The target is a thioredoxin domain-containing protein from Pseudonocardiaceae, possibly a single domain of the full protein.

Target sequence: MVPVRVTTKGFAAFGTSADILFIEFDDSRSPVTAAFFRAARRHPEVVFGTVDITAEPELGRAFGISTVPTLMIVRERIVLYTCPVVPTEPLLEELIAKVRTVDMEAARRRLASRPAVAGKGVA

Starting nanobody: DVQLQASGGGSVQAGGSLRLSCVASQNLDAYTTVGWYRQVPGSQRERVALIILSRTSYAGSVEGRFTISRDNAKNSIYLQMNNLKPEDSAVYYCRAQTGGGYWGQGTQVTVSS

Predicted starting complex, target first:
Amino acid sequence: MVPVRVTTKGFAAFGTSADILFIEFDDSRSPVTAAFFRAARRHPEVVFGTVDITAEPELGRAFGISTVPTLMIVRERIVLYTCPVVPTEPLLEELIAKVRTVDMEAARRRLASRPAVAGKGVA
Amino acid sequence: DVQLQASGGGSVQAGGSLRLSCVASQNLDAYTTVGWYRQVPGSQRERVALIILSRTSYAGSVEGRFTISRDNAKNSIYLQMNNLKPEDSAVYYCRAQTGGGYWGQGTQVTVSS
Repeated sequence: MVPVRVTTKGFAAFGTSADILFIEFDDSRSPVTAAFFRAARRHPEVVFGTVDITAEPELGRAFGISTVPTLMIVRERIVLYTCPVVPTEPLLEELIAKVRTVDMEAARRRLASRPAVAGKGVA
Repeated sequence: DVQLQASGGGSVQAGGSLRLSCVASQNLDAYTTVGWYRQVPGSQRERVALIILSRTSYAGSVEGRFTISRDNAKNSIYLQMNNLKPEDSAVYYCRAQTGGGYWGQGTQVTVSS
């Protein structure tokens, strides 16, 4: 229902909690945006998480997060999209719709054939 | 796997204009985010202008002066830079990104007062 605060210790469990994960990385003192709360309510099949890269620097490094805020979208434990942008409702809806259309077998083949920026998938 | 070639940099007086180009070795439709970053010596690369799906995003320091565009038929991304200021001097890099990202080689922009 609400976005989950994700820590380095809890990341493995978070990474397996749903098929589609939306993660916002930030270091701001601002709370999770209203856009995240509304998107989470509209899409119960999607899990929304937040990472504070100041509190969790290992997660920032593991996923190559150099600017904040950044959205990272994961499906079936593959990082599909990384978008260095402030989340808005229209963008989140467009990304949710887009991520559902991805050919996941093709995505797995691409990941297997090249070095990933972060060096691994989720979990 | 995608290679990116940036060009169009150069020297210009303050108030002038430049147009940067980035040509990709393959079609850019598979990439959710394409755009431009810049770096001055001693600093990290900073975001300048991005196209994310159907939307654009600009750094506040360049909004209203810079315009990003793409031409999918030419596998190209452009940055029109108007009203250039000395603080815009940097090496400009293009990037194409989906889960991970690919960087182009930089092109130098130098704005003299």

The site spans a strand from Ile78 to Cys83, the loop after it, helical surfaces around Glu94 and Arg110, and a loop bearing Arg114. Both chains are numbered sequentially, without an antibody scheme.

All structures and binding changes here are computed by a model, not measured. Each design is compared with the parent, the best design so far. Changes always refer to the nanobody, which starts without a reliable pose.

## Design 1

What does R55V + T98M + Y102N do, when none of these CDR2 and CDR3 residues has a known contact?

The modelled interaction gets weaker. The binder still has no dependable placement, so contacts cannot explain why.

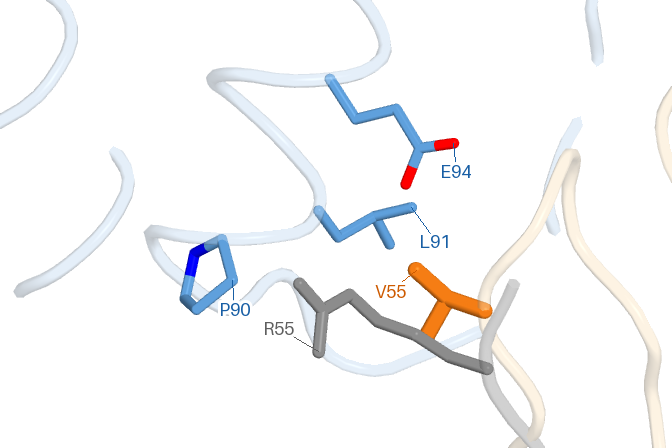
R55V near target Pro90, Leu91 and Glu94, with the old side chain gray, the new one orange and the target blue. Each close-up shows one of several predicted models, with close polar atoms joined by dashes; the text goes by what most predictions agree on, which may be fewer bonds.

## Design 2

How does L53G fare, removing a CDR2 side chain with no established partner?

The predicted effect is negative. Glycine gives up hydrophobic surface, but the pose is too uncertain to confirm that as the cause.

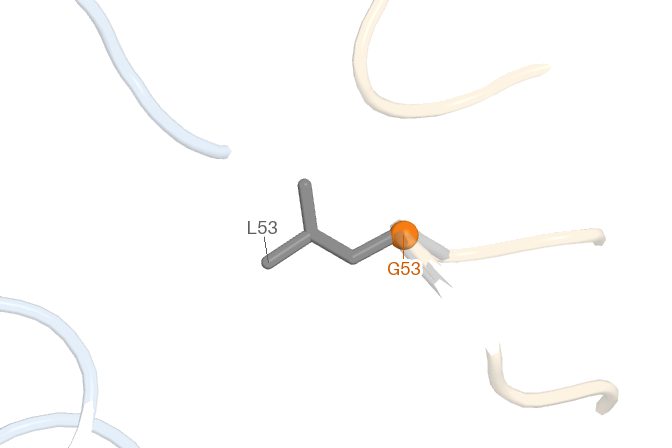
L53G, with the old binder laid onto the new pose and no target residue close enough to draw.

## Design 3

What follows from L50I + I52L + G100D, again at positions without defined contacts?

The combination is predicted to be harmful. No trustworthy pose emerges, and no single change can be blamed.

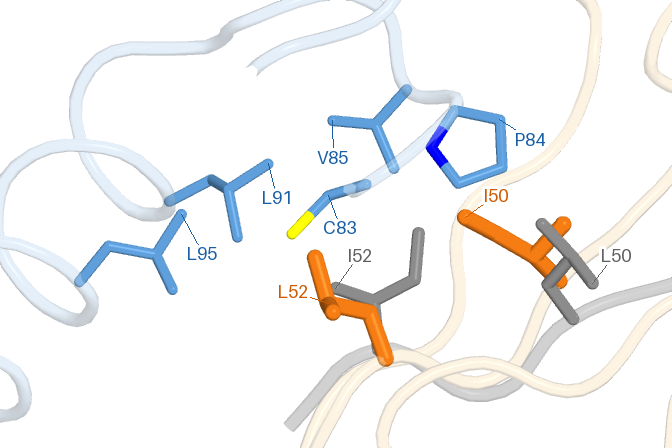
I52L and L50I beside target Cys83, Pro84, Val85, Leu91 and Leu95.

## Design 4

What happens when L53Q puts a polar amide in place of the unanchored leucine?

The modelled interface deteriorates, and the placement stays unresolved. Together with L53G, this hints that the position prefers a hydrophobic side chain.

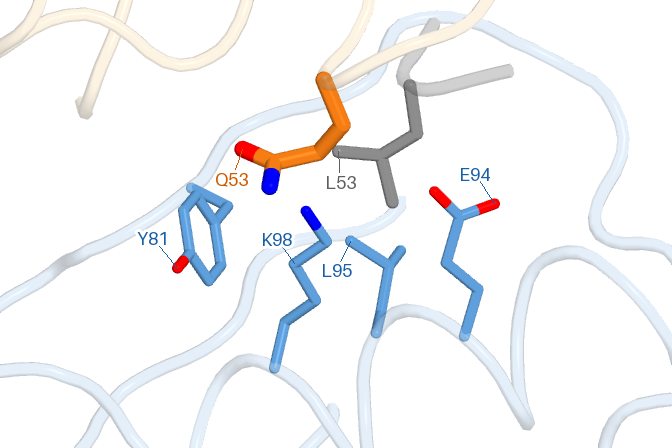
L53Q near target Tyr81, Glu94, Leu95 and Lys98.

## Design 5

How does R55H alone affect CDR2, where the arginine has no settled partner?

The modelled interaction gets stronger, and this becomes the parent. The binder now has a credible pose, with His55 resting against target Pro90 and Leu91 and hydrogen bonding to Glu94. A compact ring with polar nitrogens plausibly suits this meeting of nonpolar surface and acid.

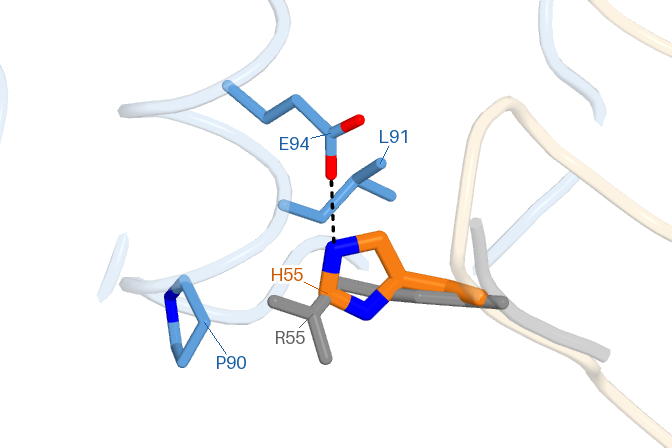
R55H with target Pro90, Leu91 and Glu94.

## Design 6

What does H55M + Q97H + Y102Q do? Besides His55's contacts, it affects Gln97, which touches target Thr82 and bonds to its backbone, and Tyr102, which grazes target Arg114.

The predicted effect is strongly negative, and the pose becomes unreliable. Methionine cannot reproduce histidine's hydrogen bond, though the other changes may share responsibility.

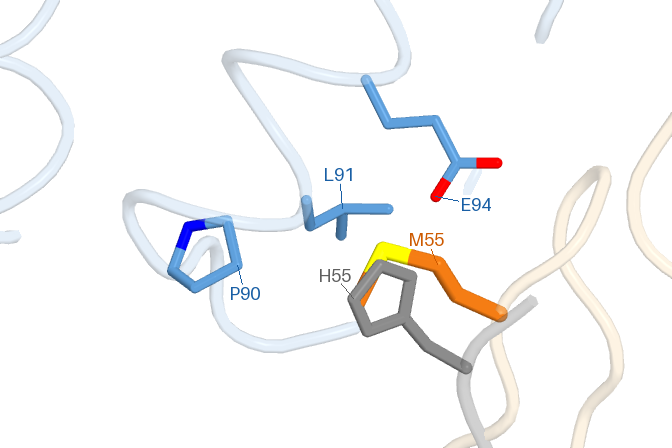
H55M near target Pro90, Leu91 and Glu94.

## Design 7

How does L53N + Q97G + T98L fare? Binder Leu53 lies against target Glu94, Leu95 and Lys98, while Gln97 and Thr98 hydrogen bond to the target strand at Thr82 and, for Thr98, Leu80.

The modelled interface deteriorates sharply, leaving no dependable pose. Disturbing the helix and strand contacts together is a likely cause.

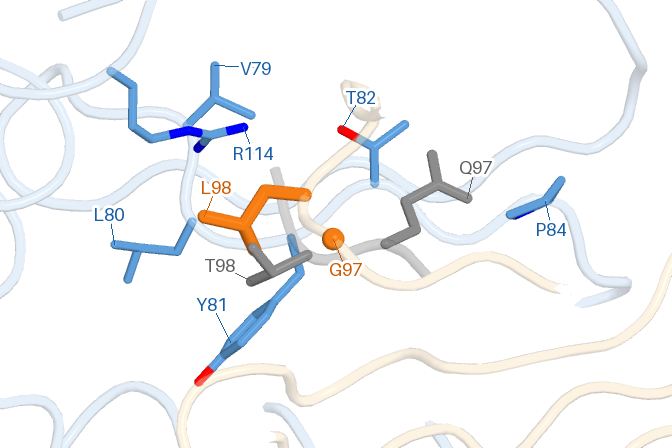
T98L and Q97G near target Val79 through Thr82, Pro84 and Arg114.

## Design 8

What comes of G99I + G100D + G101S in CDR3? Gly99 bonds through its backbone to target Leu80 and Thr82, Gly100 brushes Arg114, and Gly101 has no lasting contact.

The set is predicted to be helpful and is carried forward. The pose shifts: Ile99 meets target Ala107 and makes a backbone hydrogen bond to Arg114, Asp100 forms salt bridges with Arg110 and Arg114, and Ser101 stays free. Some contacts with target Thr82 and Pro84 disappear. Added packing and charge pairing probably outweigh those losses, although their shares are unknown.

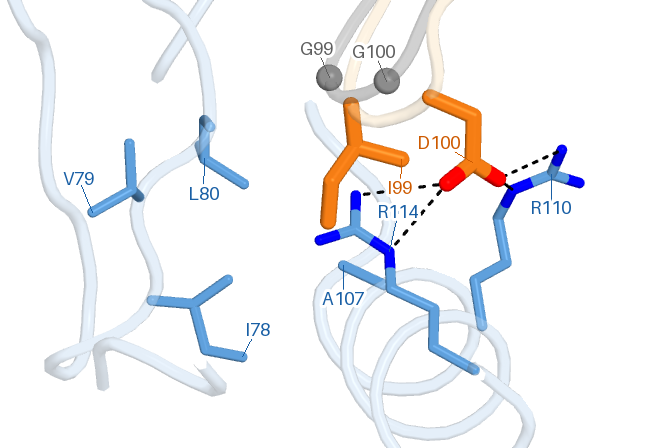
G99I and G100D, with the old binder laid onto the new pose, near target Ile78, Leu80, Ala107, Arg110 and Arg114.

## Design 9

What is the effect of T98F, now that the threonine only skims target Leu80?

The modelled interface improves, giving a new parent. Phe98 nestles against target Leu80, Tyr81, Val102 and Arg110, apparently filling a largely hydrophobic space that threonine leaves open. Nearby, binder Tyr31 gains a hydrogen bond to target Arg110.

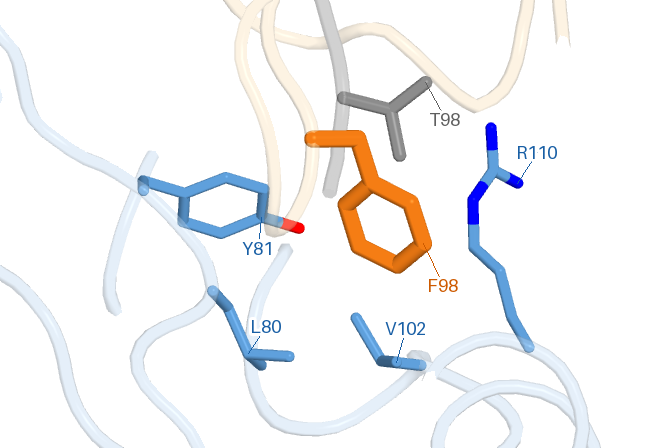
T98F among target Leu80, Tyr81, Val102 and Arg110.

## Design 10

What does S57D do where serine has only a glancing contact with target Val85?

It is predicted to be harmless but no better, so the parent stays. Asp57 sits more fully against Val85, which offers its charge no partner.

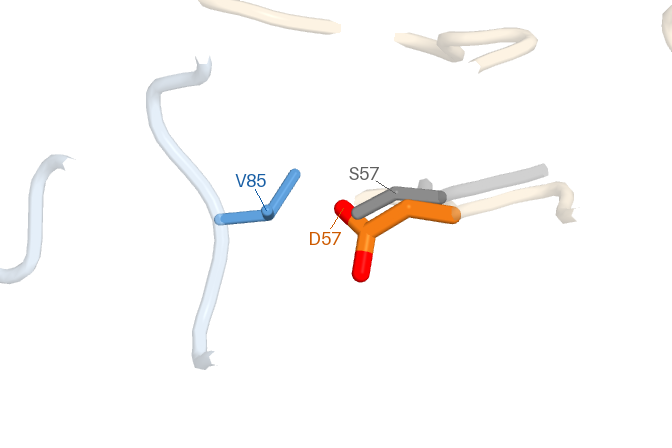
S57D beside target Val85.

## Design 11

How does D100A fare, replacing an aspartate that forms a salt bridge with target Arg114?

The modelled interaction gets much weaker. Ala100 hardly reaches Arg114, and the binder also loses CDR1 hydrogen bonds to target Arg110 and Tyr81. In this parent, the charge pair may help hold the wider pose.

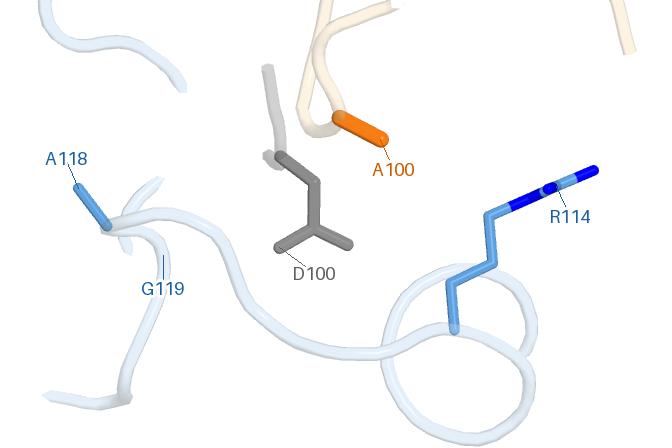
D100A near target Arg114, Ala118 and Gly119.

## Design 12

What follows from Y31F + H55S + S57E? Tyr31 bonds to target Arg110, His55 engages Pro90, Leu91 and Glu94, and Ser57 grazes Val85.

This is predicted to be very harmful. Phe31 has no stable contact, Ser55 only brushes Leu91 and Glu94, and Glu57 leans on Val85. Losing histidine's fit is a plausible cause, but it is not isolated here.

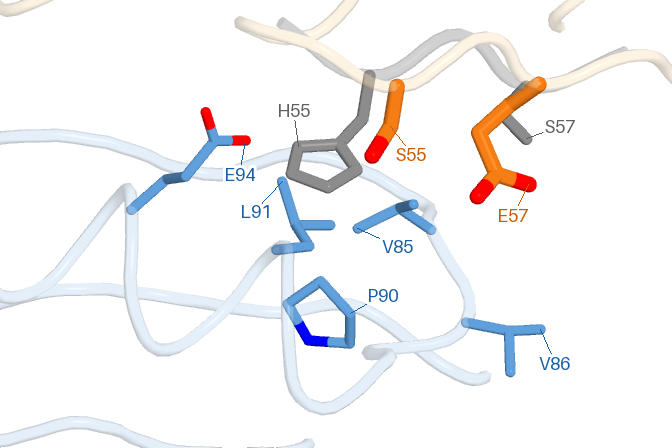
H55S and S57E near target Val85, Val86, Pro90, Leu91 and Glu94.

## Design 13

What does Y31L + T33S + S57D do? Tyr31 bonds to target Arg110, Thr33 skims Thr82 and Cys83, and Ser57 lightly touches Val85.

The predicted effect is positive, and this becomes the parent. Leu31's backbone bonds to target Tyr81, Ser33 rests on that tyrosine, and Asp57 meets Val85. Binder Ile52 gains packing with target Tyr81 and Leu95, and binder Tyr37 with Pro84. Since S57D alone was neutral, the smaller CDR1 residues probably allow a closer fit.

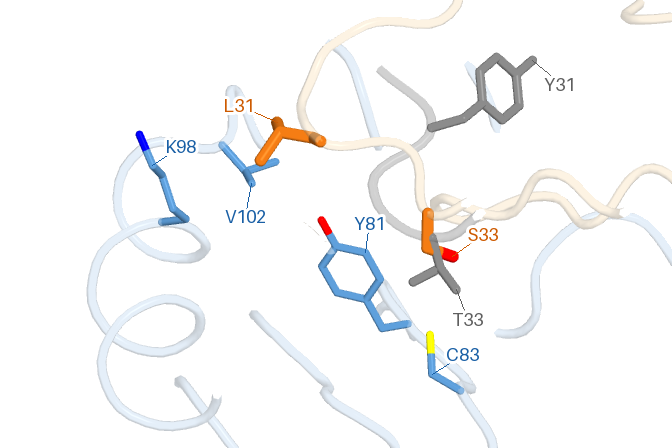
Y31L and T33S, with the old binder laid onto the new pose, near target Tyr81, Cys83, Lys98 and Val102.

## Design 14

How does S33R change matters where serine lies against target Tyr81?

The modelled interface deteriorates greatly. Arg33 touches Tyr81 and Pro84 and bonds to Thr82's backbone, but binder Tyr37, Ile52 and Ser54 lose contacts with target Pro84, Leu95 and Glu94, respectively. The long side chain seems to displace its neighbours.

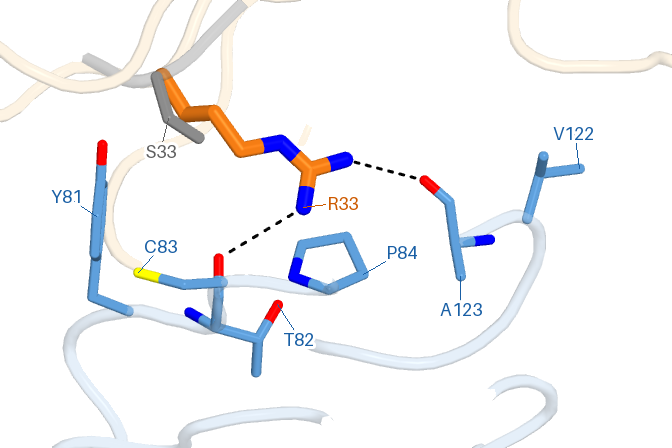
S33R near target Tyr81 through Pro84, Val122 and Ala123.

## Design 15

What comes of S33A + D57G + D100G? Ser33 touches target Tyr81, Asp57 touches Val85, and Asp100 pairs with Arg110 and Arg114.

The modelled interaction is about unchanged, and the parent is kept. Ala33 still contacts Tyr81, Gly57 lets go, and Gly100 only grazes Arg114. The contacts do not explain why losing the salt bridges is tolerated here, unlike with D100A. Glycine's flexibility, the accompanying changes or the newer parent might compensate.

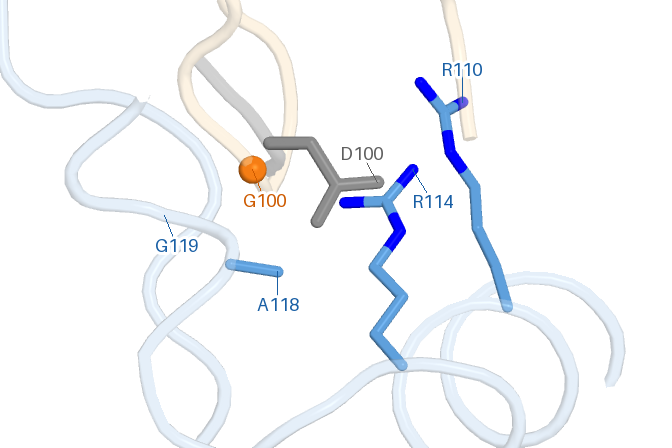
D100G near target Arg110, Arg114, Ala118 and Gly119.

## Design 16

What is the effect of D57K + I99F + D100W? Asp57 meets target Val85 and Asp100 pairs with both arginines, while Ile99 contacts Ile78, Leu80, Ala107 and Leu111 and shares a backbone bond with Leu80.

The predicted effect is strongly negative. Lys57 stays on Val85, Phe99 reaches Arg110 but loses Ile78 and the backbone bond, and Trp100 lies against Leu111, Arg114 and Lys120. The salt bridges and framework contacts with target Pro84 disappear. Two bulky rings may prevent CDR3 from seating properly.

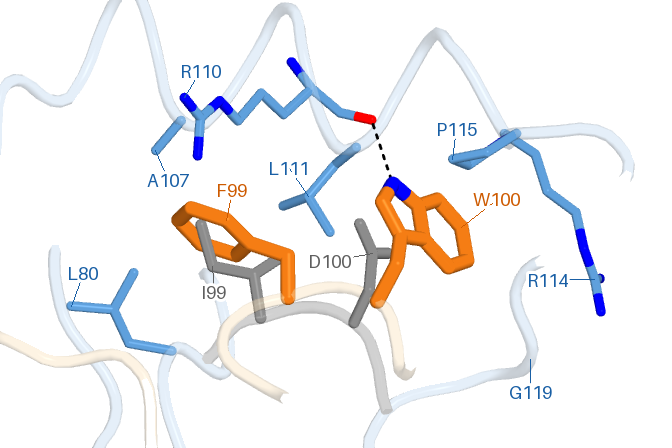
I99F and D100W near target Leu80, Ala107, Arg110, Leu111 and Arg114.

## What the target asks for

Design 13 is the overall best, with a confidently modelled interface and a far stronger predicted interaction than the start. It carries Y31L + T33S + R55H + S57D + T98F + G99I + G100D + G101S.

Final nanobody: DVQLQASGGGSVQAGGSLRLSCVASQNLDALTSVGWYRQVPGSQRERVALIILSHTDYAGSVEGRFTISRDNAKNSIYLQMNNLKPEDSAVYYCRAQFIDSYWGQGTQVTVSS

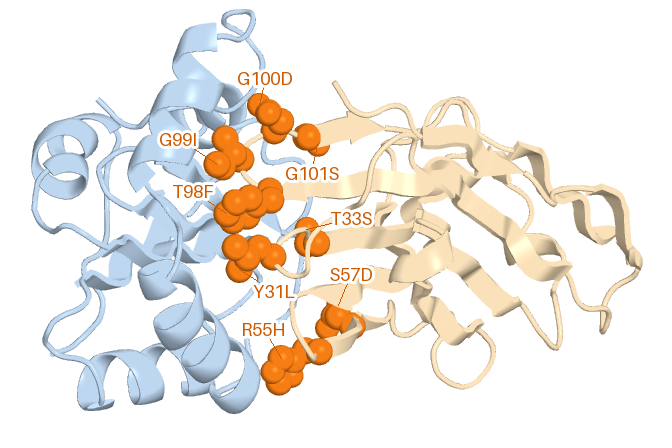
The final complex, with the target pale blue, the binder pale orange and side chains that differ from the start as orange spheres.

In CDR2, the predictions favor histidine at 55, against target Pro90, Leu91 and Glu94, with hydrophobic Ile52 and Leu53 covering the same helix. In CDR3, they favor Gln97 bonding to the target strand, aromatic Phe98 against Leu80, Tyr81 and Val102, and aliphatic Ile99 between the strand and Ala107 and Leu111. Aspartate at 100 complements target Arg110 and Arg114, although one design tolerates glycine there.

Binder position 33 appears to need a small side chain beside target Tyr81, while position 57 seems permissive. The predictions argue against arginine at 33, alanine at 100, glycine or polar replacements at 53, and probably paired aromatics at 99 and 100.